# Designing a minibinder for a Vibrio WGR domain-containing protein

A tryptophan in the target's C-terminal loop is the landmark of this site, with side chains from the binder's helix and strands gathered around it. The target is a WGR domain-containing protein from Vibrio, possibly one domain of it, and the binder is a 63-residue minibinder. All structures and binding effects described here are computed, and none is measured.

Target sequence: MGTTFSITHKRFLHSGGTKDYDFVLVECGTKAQSYLIRRWGKVRTKGQLKIDVFRNPMLAKGMLKTEERKREAKDYHQDDITMYSADFLDDAVSRVRECLPYSTSSNVLDDLIGEIQADIKKGVVTINVPSEPVASVPQTKHKDWGLWA

Starting binder: GEVKVIDLDSRDEFADLQERLLYAAFSSYKRVRIRRRRERGDEYYYVYIDGKLKYILRLRERR

Predicted structure:
């Protein structure tokens, strides 16, 4: 009954140490459904939030790469990355709120939750496994990479 | 398991390994955290899988 969500949080910290930029990418269903939350502002504050919804995974990946490069060009550096999966929307929402702990009361996050709930009700969200292609990509020279103990 | 130490040749190699790790972790329902530290010009990435430190990646500054 559950739906698999992937939640990836990438935090970029400015070299001056007083401001940061968060990307929280929520992927669900066939990965054609993705939701990008961007938060920026002074560290440990609500900051400003923006949500983008993508129906094309190439556009989502492209936008994310572009935005990350812009942050690096402005002296931000990737400070922290966290990723996990969740089978239920409530769990996915909890992880999003943990990724943005100073923004949990934002109407923007409530709007995101509503968007995801509507997509689930429409049936456009299904259980998804990444389809491409860890196995078909040339091997890394690091034999132990990705092995789970 | 023991922590694996990997010397990186470049920032591009780190980006590639990161992407591969995130794919593998998603497929296996594992939680990943990567924390960056800079020390004496070198960059260190501490990679945690389900809360356990599994890898330390080092990117040396070249002069």
């Amino acid at each position: 009954m559950g739906t698999t969500f992937s939640i990836t949080h990438k935090r970029f910290l400015h070299s001056g140490g007083t401001k940061d930029y968060d990307f929280v990418l929520v992927e669900c269903g066939t990965k054609a459904q993705s939701y990008l939350i961007r938060r920026w502002g002074k560290v440990r504050t609500k900051g400003q939030l923006k949500i983008d919804v993508f129906r094309n995974p190439m556009l989502a990946k492209g936008m994310l790469k572009t935005e990350e490069r812009k942050r690096e060009a402005k002296d931000y550096h990737q400070d922290d990355i966290t990723m996990y999966s969740a089978d239920f929307l409530d769990d996915a929402v909890s992880r999003v709120r943990e990724c943005l702990p100073y923004s949990t009361s934002s109407n923007v996050l409530d709007d995101l939750i509503g968007e995801i709930q509507a997509d689930i009700k429409k049936g456009v969200v299904t259980i998804n496994v990444p389809s491409e292609p860890v196995a078909s990509v040339p091997q890394t020279k690091h034999k132990d990479w990705g092995l789970w103990a | 398991g023991e922590v694996k130490v990997i010397d990186l040749d470049s920032r591009d190699e780190f980006a590639d390994l990161q992407e591969r790790l995130l794919y593998a972790a998603f497929s296996s329902y594992k939680r990943v955290r990567i924390r960056r530290r800079r020390e004496r010009g070198d960059e260190y990435y501490y990679v945690y899988i389900d809360g356990k430190l599994k890898y330390i990646l080092r990117l040396r500054e070249r002069r």

In the starting model, the target's Trp145 touches binder Ile6, Leu17, Leu21, Tyr55 and Leu57, while its Trp148 lies along the end of the binder's helix. The binder's second strand pairs with the target strand running from Asp79 to Met83. Each candidate is compared with the parent sequence, the best design up to that point.

## 1. Gln18 to His

If Gln18 is changed to His, binding is predicted to weaken. This binder helix residue rests against the target's Ile81 in the parent, but the candidate has no reliable placement. A rigid ring may fit here less well than a flexible amide. The edit is dropped.

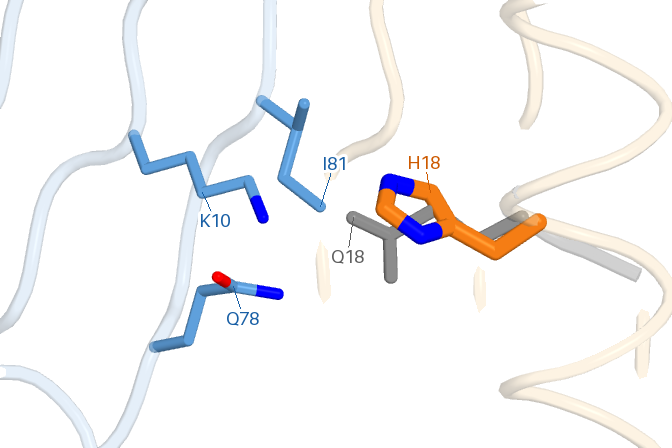
Gln18 to His near Lys10, Gln78 and Ile81, with the old side chain gray, the new one orange and target residues blue. Dashes in these pictures mark polar contacts in a single prediction; the discussion ignores those that don't recur across predictions.

## 2. Asp7 to Glu, Leu17 to Gln, Arg36 to Lys, Val47 to Leu

The predicted call on Asp7 to Glu, Leu17 to Gln, Arg36 to Lys and Val47 to Leu is reduced binding. No dependable complex emerges. In the parent, Leu17 nestles against the target's Thr140, His142 and Trp145, and Arg36 lies along its His77 to Asp79, whereas Asp7 and Val47 only graze the target. A polar group beside the tryptophan is a plausible cost, though no edit is isolated. None is kept.

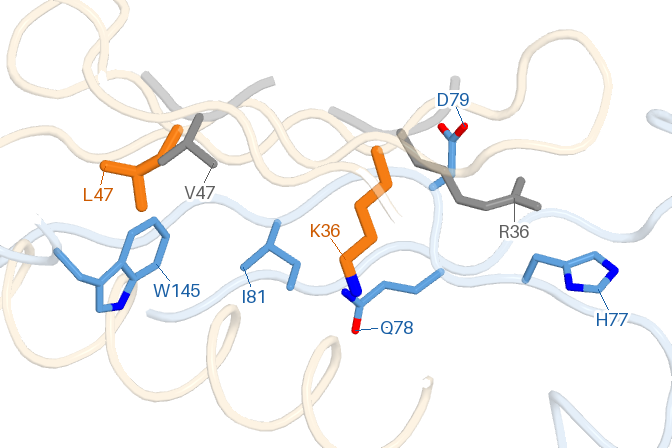
Arg36 to Lys and Val47 to Leu, laid onto the earlier pose, with target His77, Gln78, Asp79, Ile81 and Trp145.

## 3. Lys52 to Glu, Lys54 to Arg

With Lys52 to Glu and Lys54 to Arg, predicted binding goes down, and the model cannot place the binder with confidence. Neither lysine, both on the binder's fourth strand, has a lasting target contact, so the contacts do not explain the result. The parent stays.

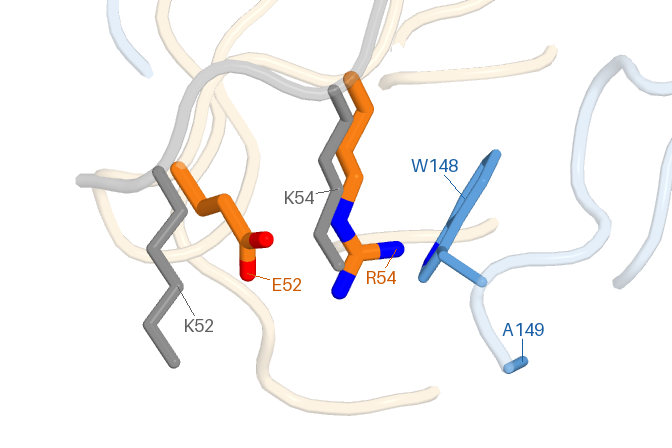
Lys52 to Glu and Lys54 to Arg, with target Trp148 and Ala149.

## 4. Asp7 to Leu, Tyr29 to Arg

Asp7 to Leu and Tyr29 to Arg together strengthen modelled binding. In the loop after the binder's helix, Arg29 keeps the tyrosine's hydrogen bond to target Thr4 and trades contact with Ser85 for a salt bridge to Asp87. Leu7, like the aspartate, only brushes target His142. Elsewhere, binder Glu19 pairs with target Lys61. The charge pairing at Asp87 is an appealing explanation, but the edits are not tested apart. Both enter the parent sequence.

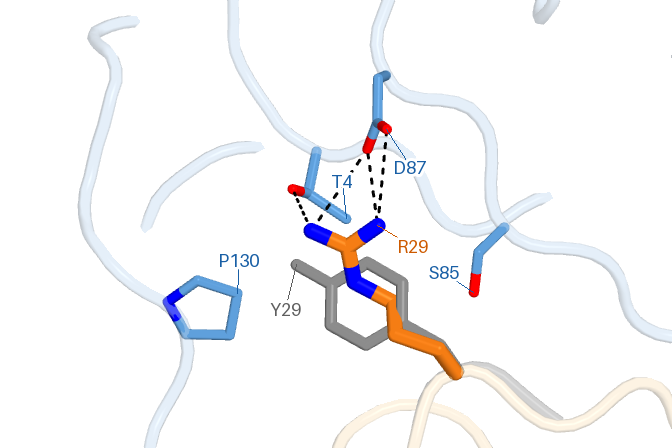
Tyr29 to Arg beside target Thr4, Ser85, Asp87 and Pro130.

## 5. Glu13 to Gln, Arg36 to Glu

Glu13 to Gln with Arg36 to Glu is expected to weaken the complex greatly, and no trustworthy pose results. Binder Glu13 has a salt bridge to target Lys141 and a hydrogen bond to His142, and the amide removes its charge. Glu36 would bring an acid next to the target's Asp79. Either change could be responsible, and both are discarded.

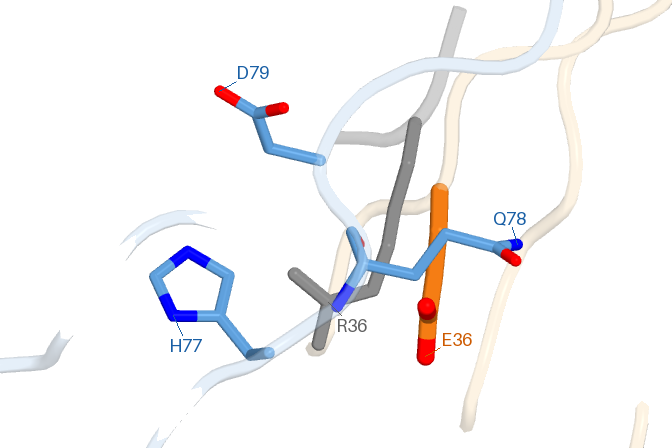
Arg36 to Glu beside target His77, Gln78 and Asp79.

## 6. Phe14 to Trp

The binder is altered by Phe14 to Trp, and its predicted grip tightens. From the helix, phenylalanine only skims the target's Gln78. Tryptophan hydrogen-bonds to that residue and also reaches target Trp145, while binder Gln18 gains a hydrogen bond to target Lys10. The larger ring probably helps by filling space between the target's strand and its C-terminal loop. This single edit is carried forward.

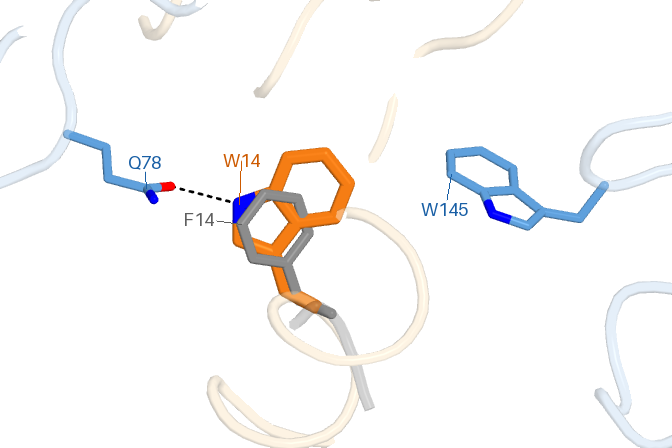
Phe14 to Trp with target Gln78 and Trp145.

## 7. Ser27 to Trp

If Ser27 becomes Trp, predicted binding stays about the same. The serine, late in the binder's helix, has no persistent partner, and the tryptophan leans on target Pro130. Extra contact at this edge of the site appears to add little. The parent keeps serine.

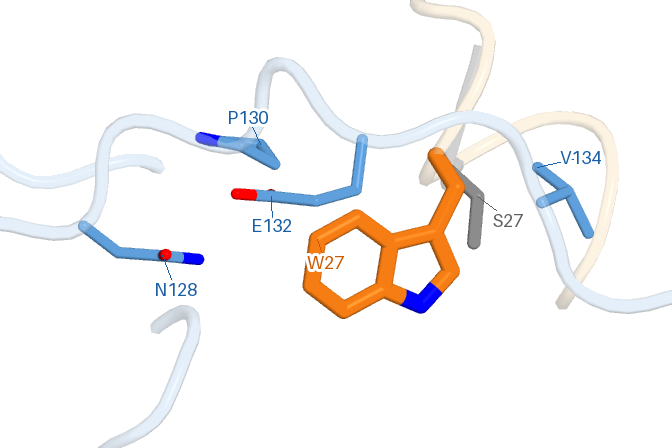
Ser27 to Trp near target Asn128, Pro130, Glu132 and Val134.

## 8. Gln18 to Val, Tyr45 to Trp

For Gln18 to Val and Tyr45 to Trp, the prediction is sharply reduced binding, with no settled placement. Binder Gln18 now hydrogen-bonds to the target's Lys10 and Gln78 as well as touching Ile81, and valine's side chain cannot form such bonds. Tyr45 has only a glancing contact with Gln78. Suspicion falls on position 18, without proof, and the candidate is set aside.

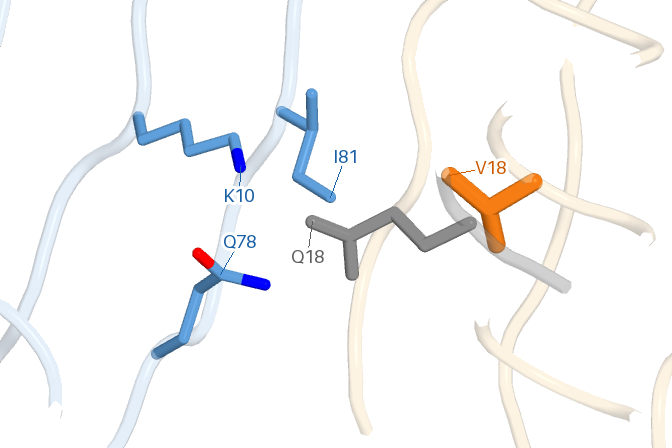
Gln18 to Val among target Lys10, Gln78 and Ile81.

## 9. Glu13 to Arg, Leu57 to Met

On Glu13 to Arg with Leu57 to Met, computed binding falls steeply. Position 13 loses its hydrogen bond to target His142, and position 57 loses contact with Trp145. The binder shifts, and its Lys4 and Ile6 let go of target Asp144 and His142. Arginine near the target's Lys141 may be repelled, but the methionine could also contribute. Neither is retained.

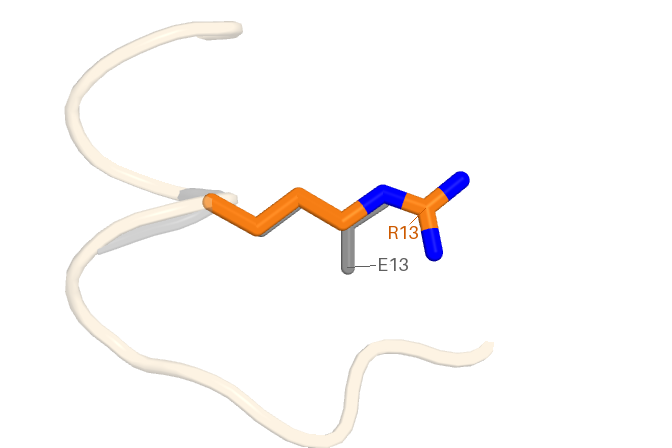
Glu13 to Arg, with the old binder laid onto the new pose and no target residue close enough to draw.

## 10. Arg33 to Leu, Arg36 to Asn

Arg33 to Leu and Arg36 to Asn, both on the binder's pairing strand, greatly weaken predicted binding. Leu33 still touches target Asp80 but loses the salt bridge to it and the contact with Thr82. Asn36 keeps the backbone pairing with target Asp79 and bonds to the Gln78 backbone, yet no longer reaches His77. This acidic strand seems to favor long, basic partners. The parent retains both arginines.

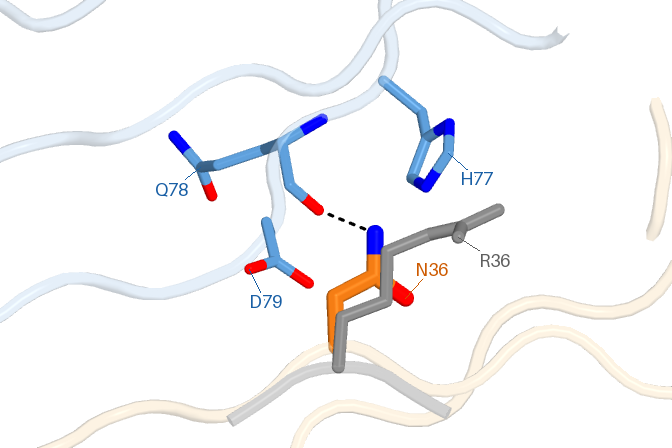
Arg36 to Asn alongside target His77, Gln78 and Asp79.

## 11. Phe26 to Tyr

Phe26 to Tyr is expected to weaken the complex severely. The binder's phenylalanine sits against target Phe5, Ser6, Met83 and Ser85. Tyrosine touches Thr4 and Ser6 instead and hydrogen-bonds to the target's Gly29 backbone. Accommodating the hydroxyl seems to draw the ring away from Met83, at a cost the new bond does not repay. Phenylalanine stays.

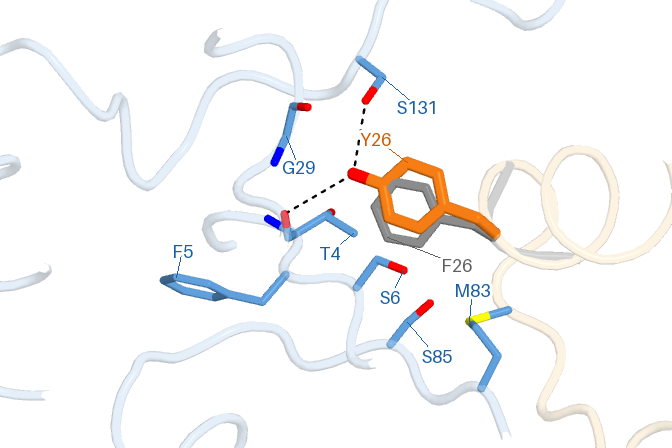
Tyrosine replacing Phe26 among target Thr4, Phe5, Ser6, Gly29, Met83 and Ser85.

## 12. Leu22 to Met

When the binder takes Leu22 to Met, its modelled hold loosens greatly. Methionine keeps leucine's contact with target Met83 and adds Ile81. However, binder Phe26, one helical turn away, loses target Met83 and Ser85, and Trp14 loses its bond to Gln78. The longer side chain may crowd its neighbor, which would echo the displaced ring in candidate 11. The edit is dropped.

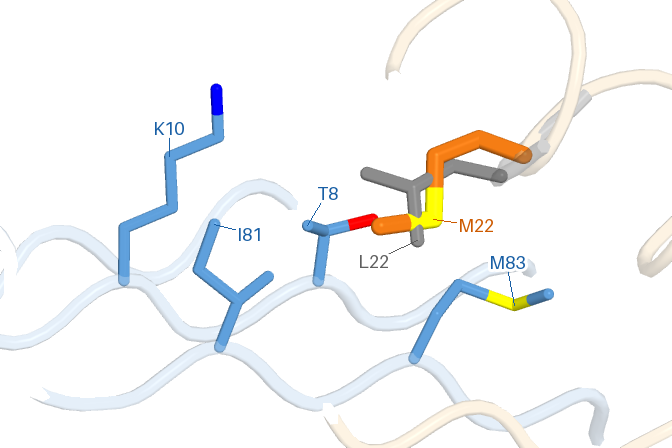
Leu22 to Met near target Thr8, Lys10, Ile81 and Met83.

## 13. Leu21 to Trp

If Leu21 is replaced by Trp, binding is predicted to become far weaker, and the binder's position is uncertain. This helix leucine touches both Trp145 and Trp148 of the target. The space they leave is probably shaped for leucine and too tight for another indole. The parent is unchanged.

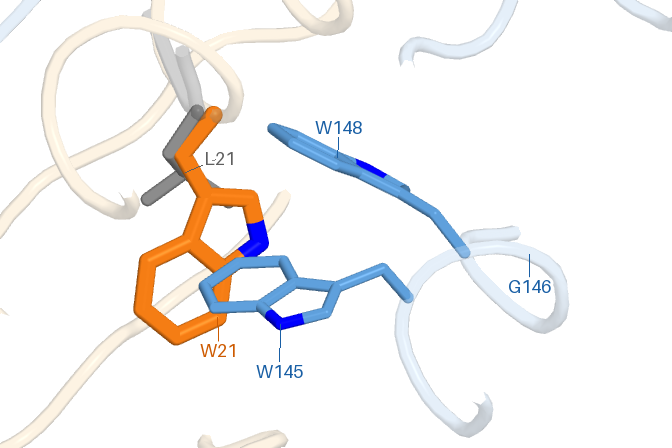
Leu21 to Trp beside target Trp145, Gly146 and Trp148.

## 14. Leu21 to Tyr, Ala24 to Leu

The computed verdict on Leu21 to Tyr and Ala24 to Leu is much reduced binding. Both positions still touch target Trp148, but Tyr21 misses Trp145. The binder moves, and its Ile6 and Trp14 also lose Trp145. Added bulk plausibly pries the helix off that ring, though either edit could contribute. Neither is kept.

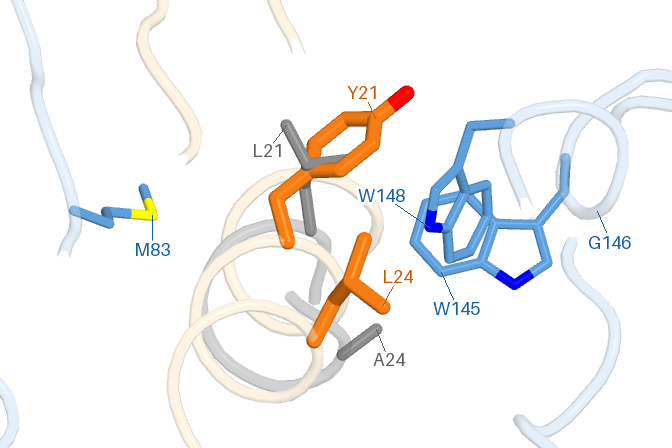
Leu21 to Tyr and Ala24 to Leu with target Met83, Trp145, Gly146 and Trp148.

## 15. Leu21 to Ile, Tyr23 to Asp, Arg29 to Phe, Val32 to Gly

With Leu21 to Ile, Tyr23 to Asp, Arg29 to Phe and Val32 to Gly, predicted binding drops a long way, and no convincing complex forms. The edits reshape the side chain by the target's tryptophans and remove the ring touching its Glu132 and Val134. They also remove the charge paired with its Asp87 and the side chain against its Met83. The blame cannot be divided, and all are discarded.

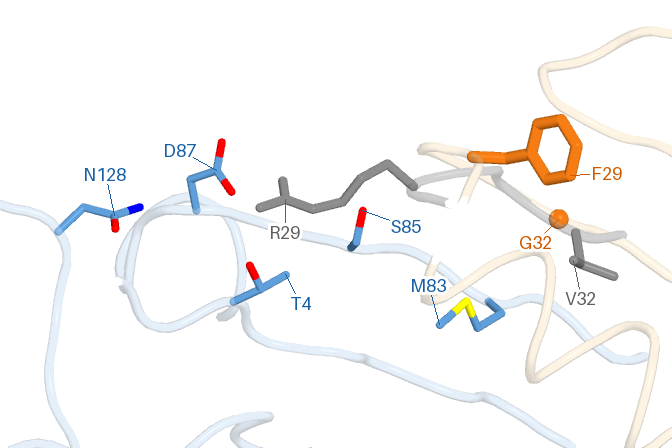
Val32 to Gly and Arg29 to Phe near target Thr4, Met83, Ser85 and Asp87.

## 16. Gln18 to Asp, Ile34 to Trp

Gln18 to Asp and Ile34 to Trp markedly weaken modelled binding and leave the pose unresolved. Both original side chains touch target Ile81, and Ile34 also pairs with its backbone. Aspartate is shorter than glutamine and charged, while tryptophan may crowd the paired strands. The effects cannot be separated, and the parent stands.

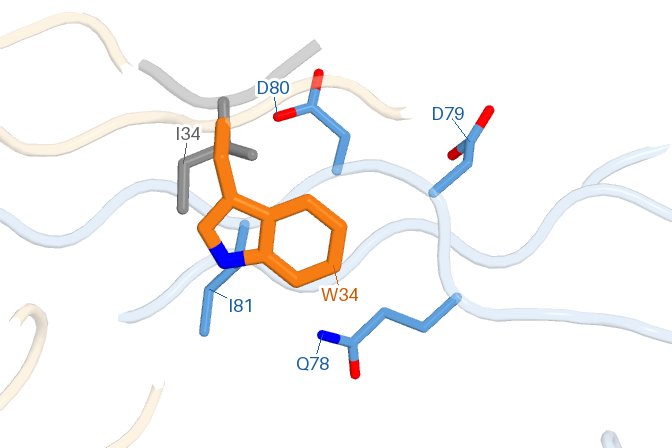
Ile34 to Trp beside target Gln78, Asp79, Asp80 and Ile81.

## 17. Glu19 to Asp, Tyr23 to Glu, Tyr45 to Trp, Lys54 to Arg

Glu19 to Asp, Tyr23 to Glu, Tyr45 to Trp and Lys54 to Arg are together expected to strengthen the complex. Position 19, without a steady partner in this parent, forms a salt bridge with target Lys65. Position 23 exchanges contact with target Glu132 and Val134 for a salt bridge to Lys61. Arg54 gains a hydrogen bond to the target's Leu147 backbone, and Trp45 makes no lasting contact.

Acids facing a lysine-bearing helix make chemical sense, but no single edit can take the credit. The gain comes despite binder Trp14 and Gln18 losing their bonds to target Gln78 and Lys10, respectively. Trp45 and Arg54 also appear in candidates 8 and 3, so neither is always harmful. All four edits join the parent sequence.

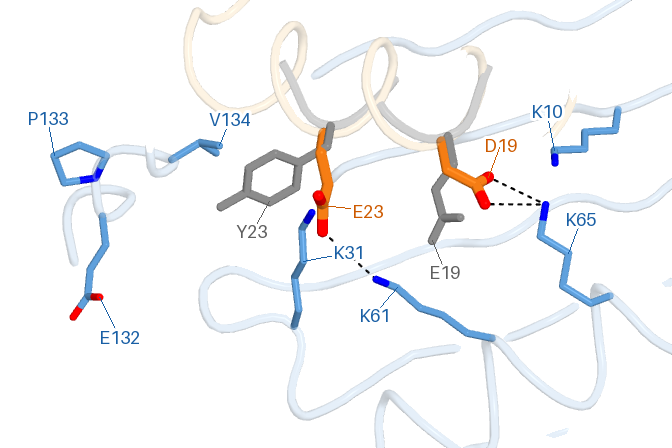
Glu19 to Asp and Tyr23 to Glu with target Lys61, Lys65, Glu132 and Val134.

## 18. Arg31 to Val

Changing Arg31 to Val loosens the binder's predicted grip. Either side chain at this loop position touches target Tyr84. Elsewhere, binder Arg36 loses its packing against target His77, while Arg33 gains a hydrogen bond to Thr82. These mixed changes offer no clear explanation, and arginine stays.

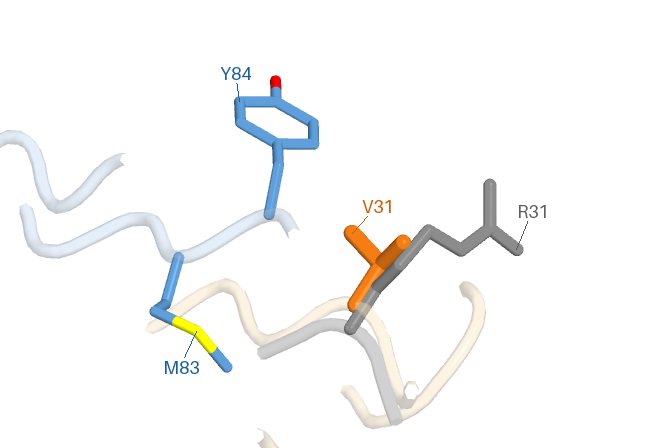
Arg31 to Val beside target Met83 and Tyr84.

## 19. Glu2 to Tyr, Val32 to Leu

If Glu2 to Tyr and Val32 to Leu are introduced, binding is predicted to weaken greatly. Position 2 has no steady target contact in either form. Leu32 keeps the backbone pairing with target Met83 but loses valine's side-chain contact. The binder shifts, pulling its Lys4 and Ile6 away from the target's C-terminal loop. Valine's compact, strand-favoring shape may matter, although the edit is not isolated. Both edits are dropped.

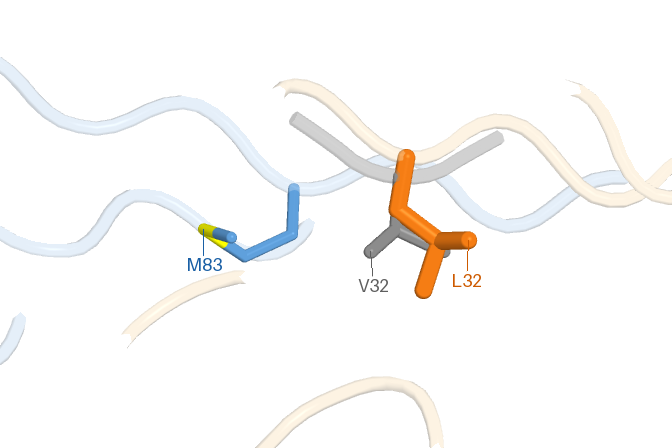
Val32 to Leu against target Met83.

## The best design

Candidate 17 is the best overall, with a confidently modelled interface and far better predicted binding than the start. It carries Asp7 to Leu, Phe14 to Trp, Glu19 to Asp, Tyr23 to Glu, Tyr29 to Arg, Tyr45 to Trp and Lys54 to Arg.

Final binder: GEVKVILLDSRDEWADLQDRLLEAAFSSRKRVRIRRRRERGDEYWYVYIDGKLRYILRLRERR

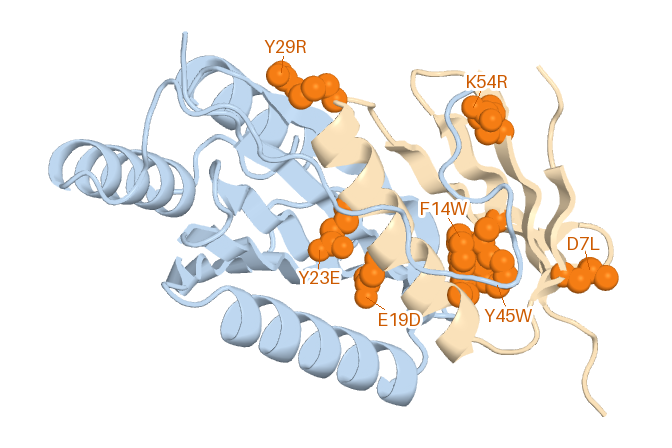
The final complex, with the target pale blue, the binder pale orange and side chains that differ from the start as orange spheres.

## What this target wants

The predictions favor a close nonpolar fit around the target's Trp145 and Trp148. Binder Leu21 touches both, with Ile6, Leu17, Tyr55 and Leu57 also surrounding Trp145. Tryptophan at position 14 is the only gain traced to a single edit.

On the target's strands, they favor backbone pairing through binder Val32, Ile34 and Arg36, with Leu22 and Phe26 against target Met83 and Gln18 near target Gln78. Even modest edits, Met at 22 or Tyr at 26, carry large predicted costs.

Around that core, the favored designs match charges. Binder Arg29 and Arg33 meet target Asp87 and Asp80, while binder Asp19 and Glu23 meet target Lys65 and Lys61. Binder Glu13 sits by target Lys141 and His142. This evidence comes from combined edits, so individual contributions remain uncertain.

The predictions argue against aromatic bulk at position 21 and against valine at 31. Every candidate that replaces Glu13, Gln18, Val32 or Arg36 also fares worse, though mostly alongside other edits. An added contact appears to be worth little if it unseats the binder from the target's Trp145 or Met83.